User: My target is the Sm domain of mouse Gem-associated protein 7: RYLRSLLAMVGHPVSFTLHEGVHVTAQFGATDLDVANFYVSQLQTPIGVQAEALLRCSDIISYSFKL

My starting minibinder is: SNPPSSGFNLDDYPPDEQEEFLRVMLNEYAKMARRINARPLRINLEILRAMRKSIRKMERRYPKFIKILRKQYRRARRAVKEAIERIEAQ

Predicted structure:
């Protein structure tokens, strides 16, 4: 279920597939209570690393994480 | 690997899942509020906007959890205001 997946991601590294085949990884922190934005840290992108970032949920195609 | 949904509604989930989600997110918001000074101002402002939006949207449905979020919001807002005042005093 989607909600349980969100809860399992908290505090863990998560890989996101964004549009245009862009792949990023970050430590998942929190989401809005209406799940519009993801607040992440150590966002690793092809062009660099951002210590803190906000990802729009609508920009995310899929995600995966290790247990 | 389900994609995130723009149509998310917490009310669609069982009450025990709703309570767990709210509790976990409140804890994460508390952690974010403690790190206000470690983030760029624009990110802190986005966090405050999201907290205020959540308070206004959810206060009738989840009064216990929103009471806690409101305290976190006031604390975070005070810290951001103090940071702005320090910048303007330069």
């Amino acid at each position: 279920r989607y909600l349980r997946s969100l809860l399992a991601m908290v505090g863990h590294p998560v890989s996101f597939t964004l549009h245009e085949g862009v792949h990023v990884t970050a430590q998942f922190g929190a989401t809005d209570l209406d799940v519009a934005n993801f607040y992440v840290s150590q966002l690793q992108t092809p062009i660099g690393v951002q210590a803190e970032a906000l990802l729009r949920c609508s920009d995310i195609i899929s995600y995966s994480f290790k247990l | 690997s389900n994609p995130p949904s723009s149509g998310f509604n917490l009310d669609d989930y069982p009450p025990d899942e709703q309570e767990e989600f709210l509790r976990v997110m409140l804890n994460e918001y508390a952690k974010m509020a403690r790190r206000i000074n470690a983030r760029p101002l624009r990110i802190n402002l986005e966090i405050l906007r999201a907290m205020r939006k959540s308070i206004r949207k959810m206060e009738r449905r989840y009064p216990k959890f929103i009471k806690i979020l409101r305290k976190q919001y006031r604390r975070a807002r005070r810290a951001v205001k103090e940071a702005i005042e320090r910048i303007e005093a330069q």

How does it sit?

Model: Its first helix lays Phe21, Val24 and Met25 across a largely nonpolar target patch of Leu3, Leu7, Val10, Ala30, Thr31 and Leu33. Its second helix meets target Tyr39 and Leu33 and forms salt bridges with Asp34. From the N-terminal loop, binder Pro4 reaches target Ile60, and Phe8 lies against target Tyr2 and Val35. All structures and effects on binding here are computed, not measured.

User: Binder Ser5, in that loop, grazes target Tyr2, Val35 and Cys57, while second-helix Ala50 grazes target Asp32 and Tyr39. Does the S5H, A50E variant lose affinity?

Model: No, predicted affinity is about the same. The pose shifts, but His5 only brushes target Asp34 and Ala36, and Glu50 target Leu33, probably too lightly to matter. The starting design remains the template, the best so far on which each step builds.

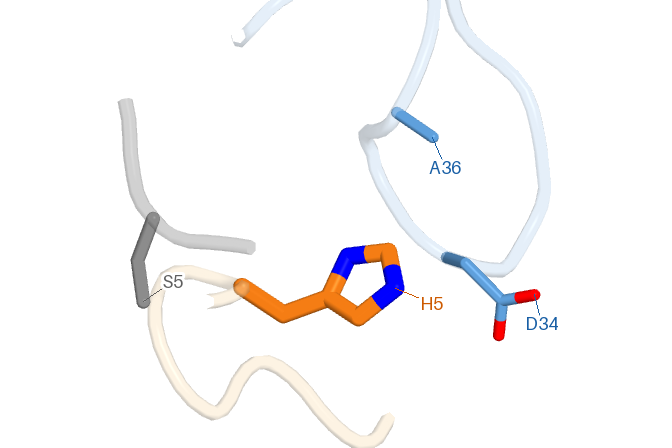
S5H near target Asp34 and Ala36, with the old side chain gray, the new one orange and target residues blue. Dashes in these pictures mark polar contacts in a single prediction; the text goes by what most predictions agree on, which may be fewer bonds.

User: In the first helix, Asp16 skims target Arg4, and Met25 rests on target Ala30, Thr31 and Leu33. Is D16E with M25N something I'd regret ordering?

Model: Probably; predicted binding gets worse. No reliable pose emerges. A short, polar asparagine may suit methionine's nonpolar site poorly, though neither substitution is tested alone.

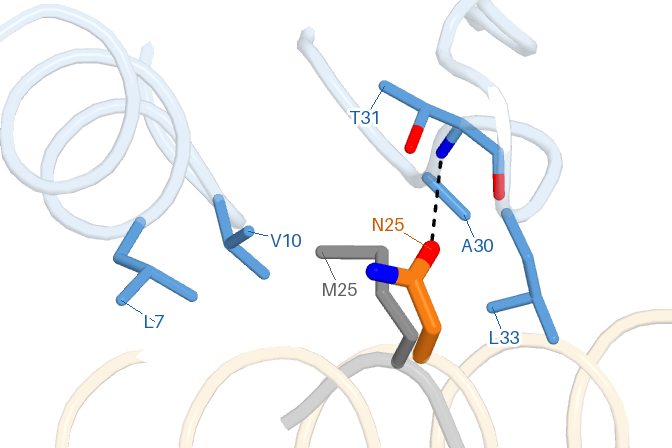
M25N with target Ala30, Thr31 and Leu33.

User: Binder Pro3 lightly touches target Tyr2, Ile60 and Ile61. Should I prioritize P3L paired with M25N?

Model: No, deprioritize it; computed binding falls sharply, again without a dependable pose. M25N is common to both losses, making it the likelier cause.

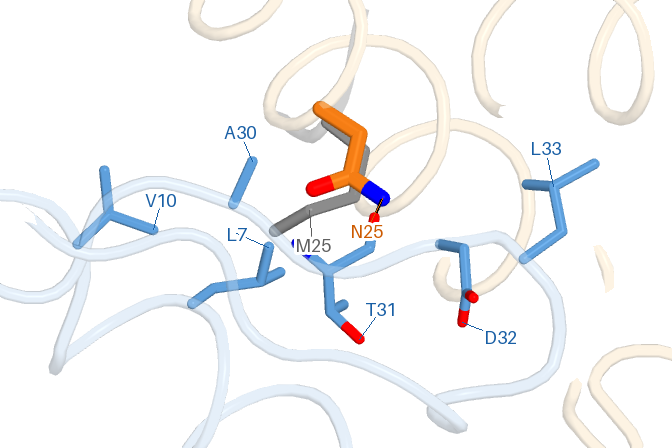
M25N amid target Leu7, Val10, Ala30 and Leu33.

User: Second-helix Glu46 grazes target Tyr39 and Leu54. Weaker or stronger: the binder with E46S and, at that same proline, P3I?

Model: Neither, by prediction. Ile3 settles against target Phe38, Ile60, Ser62 and Tyr63, and Ser46 hydrogen-bonds to target Tyr39. Losses elsewhere, including binder Glu17's salt bridge to target Arg1, may offset this.

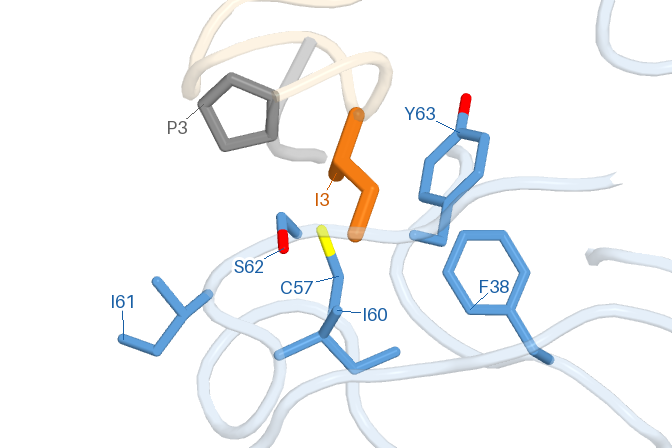
P3I with target Phe38, Ile60, Ser62 and Tyr63.

User: In the first helix, Phe21 contacts target Leu3, Leu7, Thr31 and Leu33, and Arg35 pairs with target Glu52. Do F21Y and R35N tend to improve or spoil binding?

Model: They improve predicted binding greatly, and this becomes the template. Tyr21 keeps target Leu3 and Thr31 and hydrogen-bonds to the Asp32 backbone, while Asn35 makes no lasting contact. Binder Tyr29 gains packing against target Ala30 and Tyr39. The added hydroxyl may help seat the helix, but either substitution could be responsible.

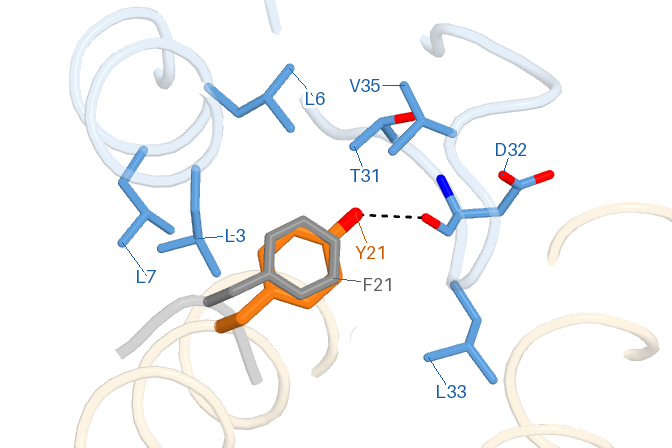
F21Y with target Leu3, Thr31 and Asp32.

User: Binder Tyr21 now holds that backbone bond, and Ser5 skims target Cys57. Does the S5H, Y21F variant lose affinity?

Model: No, modelled affinity is roughly preserved, and the template stays. Phe21 trades the bond for target Leu7 and Leu33, and His5 meets target Phe38, Cys57 and Tyr63. Either His5 compensates, or the hydroxyl matters little and R35N contributes to the earlier gain.

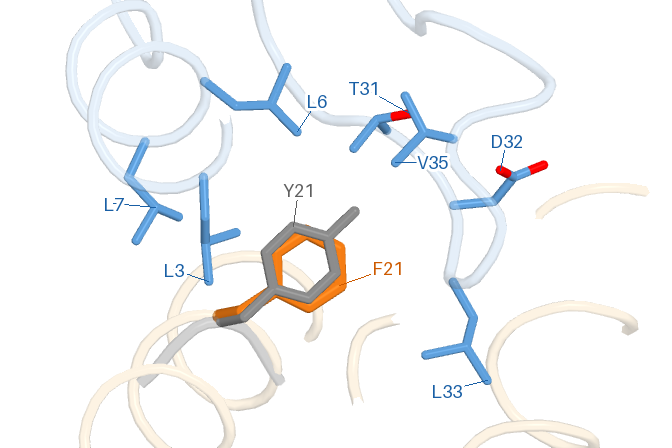
Y21F with target Leu3, Leu7, Asp32 and Leu33.

User: In the second helix, Asn44 brushes target Glu52, while Lys57 lies on target Leu33 and salt-bridges Asp34. Would I regret ordering N44H with K57L?

Model: Probably; predicted binding gets far worse, with no trustworthy pose. Leucine cannot pair with the target's aspartate, a plausible cause, although His44 may share the blame.

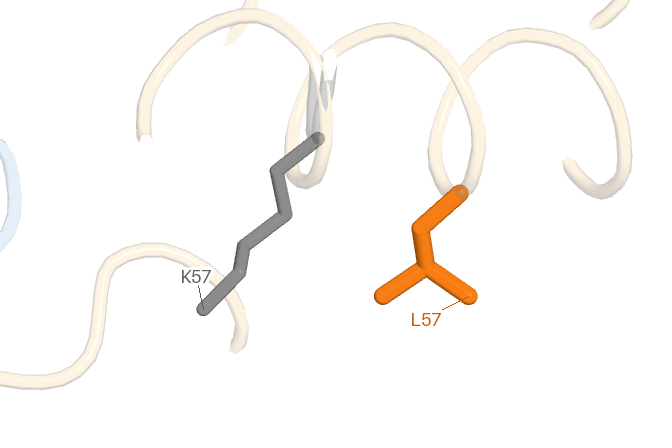
K57L with the old binder laid onto the new pose, and no target residue close enough to draw.

User: First-helix Met25 sits on target Ala30 and Thr31, and Met32 on target Gly29 and Tyr39. Should I prioritize M25Y with M32Y?

Model: No, expected binding falls steeply, and the binder's placement is uncertain. Rigid rings may not fit where flexible methionines lie close to the target.

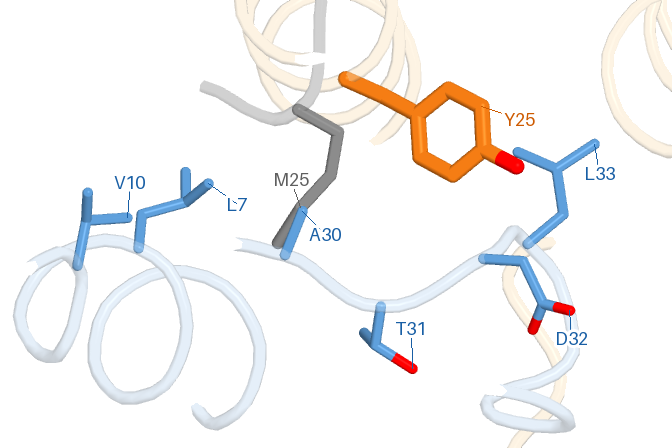
M25Y with target Val10, Ala30 and Thr31.

User: In the binder's loop, Phe8 touches target Tyr2, Leu6, Asp34 and Val35, while Asp12 has no stable partner. Weaker or stronger with F8Y and D12E?

Model: Weaker, as modelled. Tyr8 loses target Leu6, and Glu12 stays unengaged. A hydroxyl may be unwelcome in this mostly hydrophobic spot.

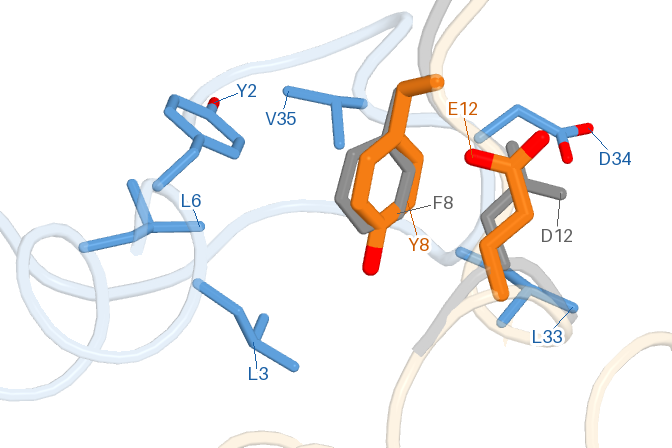
F8Y and D12E with target Tyr2, Leu6, Asp34 and Val35.

User: On this template, Ser5 skims target Cys57, and Ala50 touches target Tyr39 and bonds to it through its backbone. Do S5H and A50E improve or spoil binding here?

Model: They slightly improve predicted binding, and both are carried forward. His5 meets target Tyr2. Glu50 keeps target Tyr39, touches Leu54, hydrogen-bonds to Asn37 and salt-bridges Arg56. The same pair is neutral on the starting design, so the benefit may depend on how this template positions the second helix.

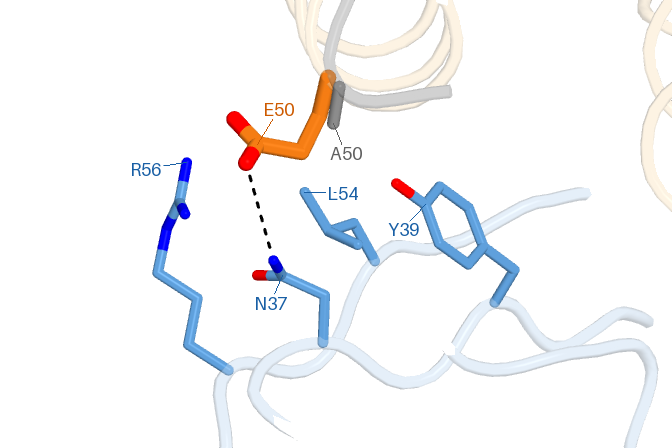
A50E with target Asn37, Tyr39, Leu54 and Arg56.

User: First-helix Tyr29 contacts target Ala30 and Tyr39 and bonds to the Thr31 backbone. Second-helix Ile47 covers target Tyr39, Glu52 and Ala53. Does the Y29H, I47H variant lose affinity?

Model: Yes, computed affinity drops. His47 keeps its predecessor's contacts and adds target Leu54, but His29 hardly reaches the tyrosine's partners. Losing that packing and hydrogen bond is the likelier cause.

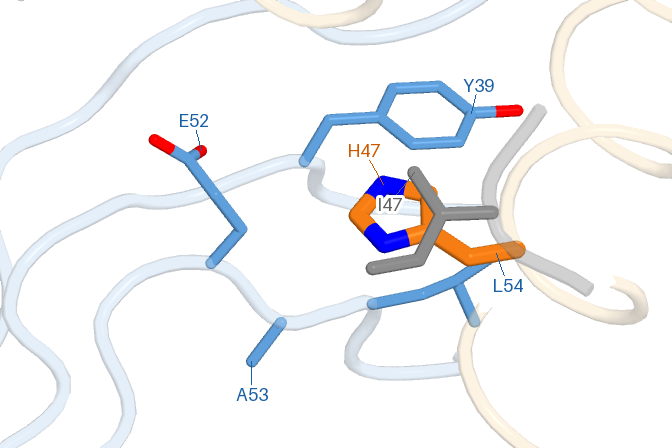
I47H with target Tyr39, Glu52, Ala53 and Leu54.

User: Binder Asn2 lies against target Tyr63, bonded backbone to backbone, and Pro3 grazes target Ile61 through Tyr63. Would I regret ordering N2A with P3F?

Model: Not really; predicted binding is essentially unchanged. Ala2 keeps the bond, which needs no particular side chain, and Phe3 touches target Ser62. The template stands.

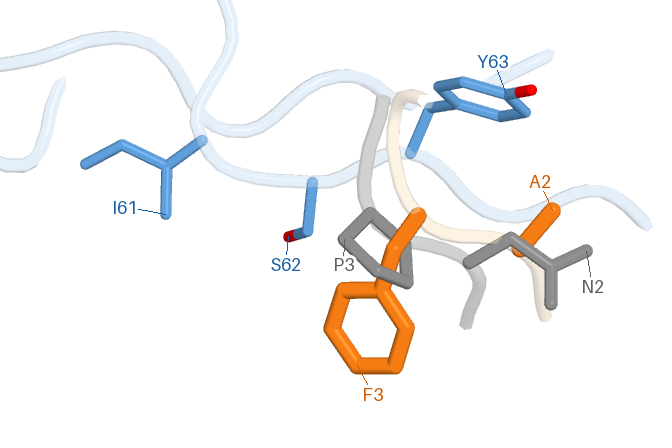
N2A and P3F with target Ile61, Ser62 and Tyr63.

User: Second-helix Met51 contacts target Tyr39, also through a backbone hydrogen bond, while third-helix Arg86 has no regular target partner. Should I prioritize M51L with R86K?

Model: Yes, modestly; expected binding rises slightly, making this the template. Leu51 stays on target Tyr39 without the bond, Lys86 remains unengaged, and binder Glu46 gains target Leu54. These contacts don't clearly explain the gain.

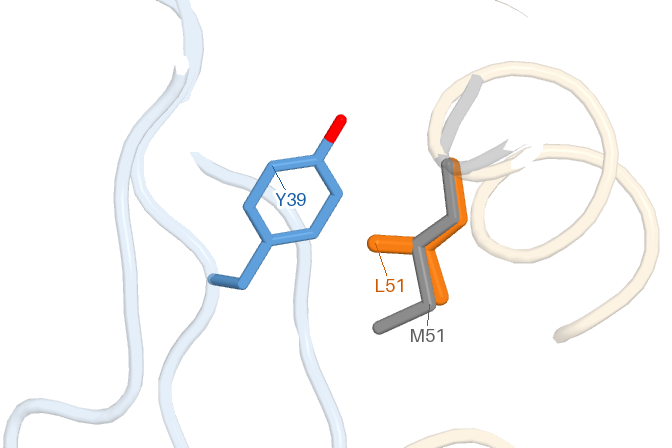
M51L beside target Tyr39.

User: In the binder's loops, Pro4 rests on target Cys57, Ile60 and Tyr63, and Tyr62 on target Leu33. Weaker or stronger with P4L and Y62F?

Model: Neither, in the prediction. Leu4 keeps those partners and adds target Phe38, while Phe62 stays on target Leu33. Both sites seem tolerant of alternative nonpolar packing.

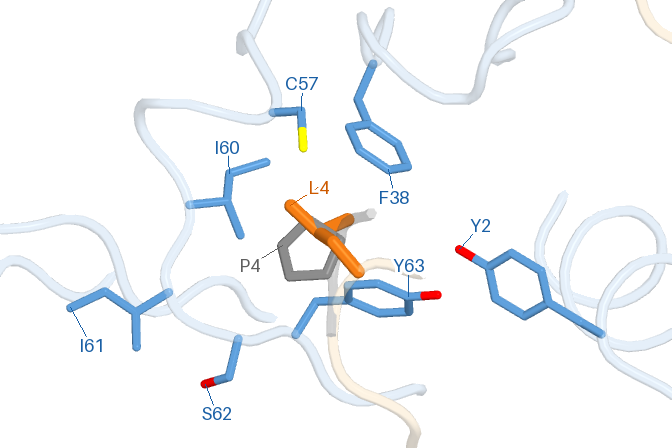
P4L with target Phe38, Cys57, Ile60 and Tyr63.

User: Binder Ser6, in the loop, has no persistent contact, and Leu51 leans on target Tyr39. Do S6F and L51M tend to improve or spoil binding?

Model: They are predicted to do neither, so the template holds. Phe6 meets target Tyr2, and Met51 regains its backbone bond to target Tyr39. Any preference for leucine is probably small, or masked by Phe6.

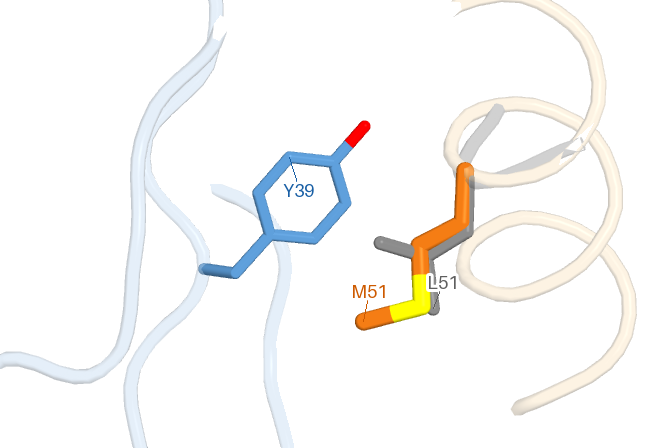
L51M beside target Tyr39.

User: Binder Ser1 touches target Tyr63, and Met32 now contacts target Tyr39, Val40 and Glu52. Does the S1W, M32Y variant lose affinity?

Model: Yes, modelled affinity declines. Trp1 moves to target Tyr2, Ser5, Met9 and Phe65. Tyr32 keeps methionine's partners and bonds to the backbones of target Val40 and Ala53. However, binder Tyr29 loses target Tyr39, and binder Glu28 loses target Gly29, so the added bulk may unsettle neighboring packing.

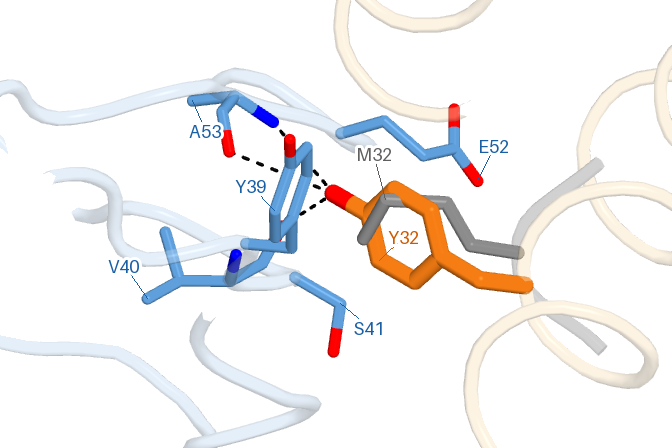
M32Y with target Tyr39, Val40, Glu52 and Ala53.

User: Which design comes out best?

Model: The template carrying S5H, F21Y, R35N, A50E, M51L and R86K. It has a confidently modelled interface and is predicted to bind far better than the start.

Its sequence is: SNPPHSGFNLDDYPPDEQEEYLRVMLNEYAKMARNINARPLRINLEILRELRKSIRKMERRYPKFIKILRKQYRRARRAVKEAIEKIEAQ

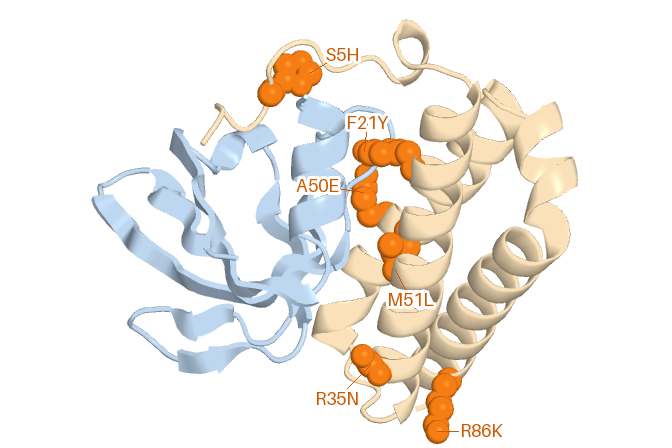
The final complex, with the target pale blue, the binder pale orange and side chains that differ from the start as orange spheres.

User: What does this target want from a binder?

Model: The predictions favor a closely fitting, largely nonpolar first helix. That means tyrosine or phenylalanine at 21 against target Leu3, Val24 against target Leu7 and Val10, flexible methionines at 25 and 32, and Tyr29 reaching the target's Thr31 backbone. The largest gain comes with binder Tyr21 and Asn35 together.

On the second helix, they favor hydrophobic residues at 47 and 51 around target Tyr39, flanked by complementary charges: Lys57 for target Asp34 and, where the pose allows, Glu50 for target Arg56. In the binder's loop, Phe8 suits the patch around target Leu6, while positions 2 through 6 tolerate variety.

They argue against asparagine at binder position 25, tyrosine at 8, 25 or 32, histidine at 29 and leucine at 57, though each warning is inferred from paired substitutions. Preserving the central packing appears to matter more than adding contacts at its edges.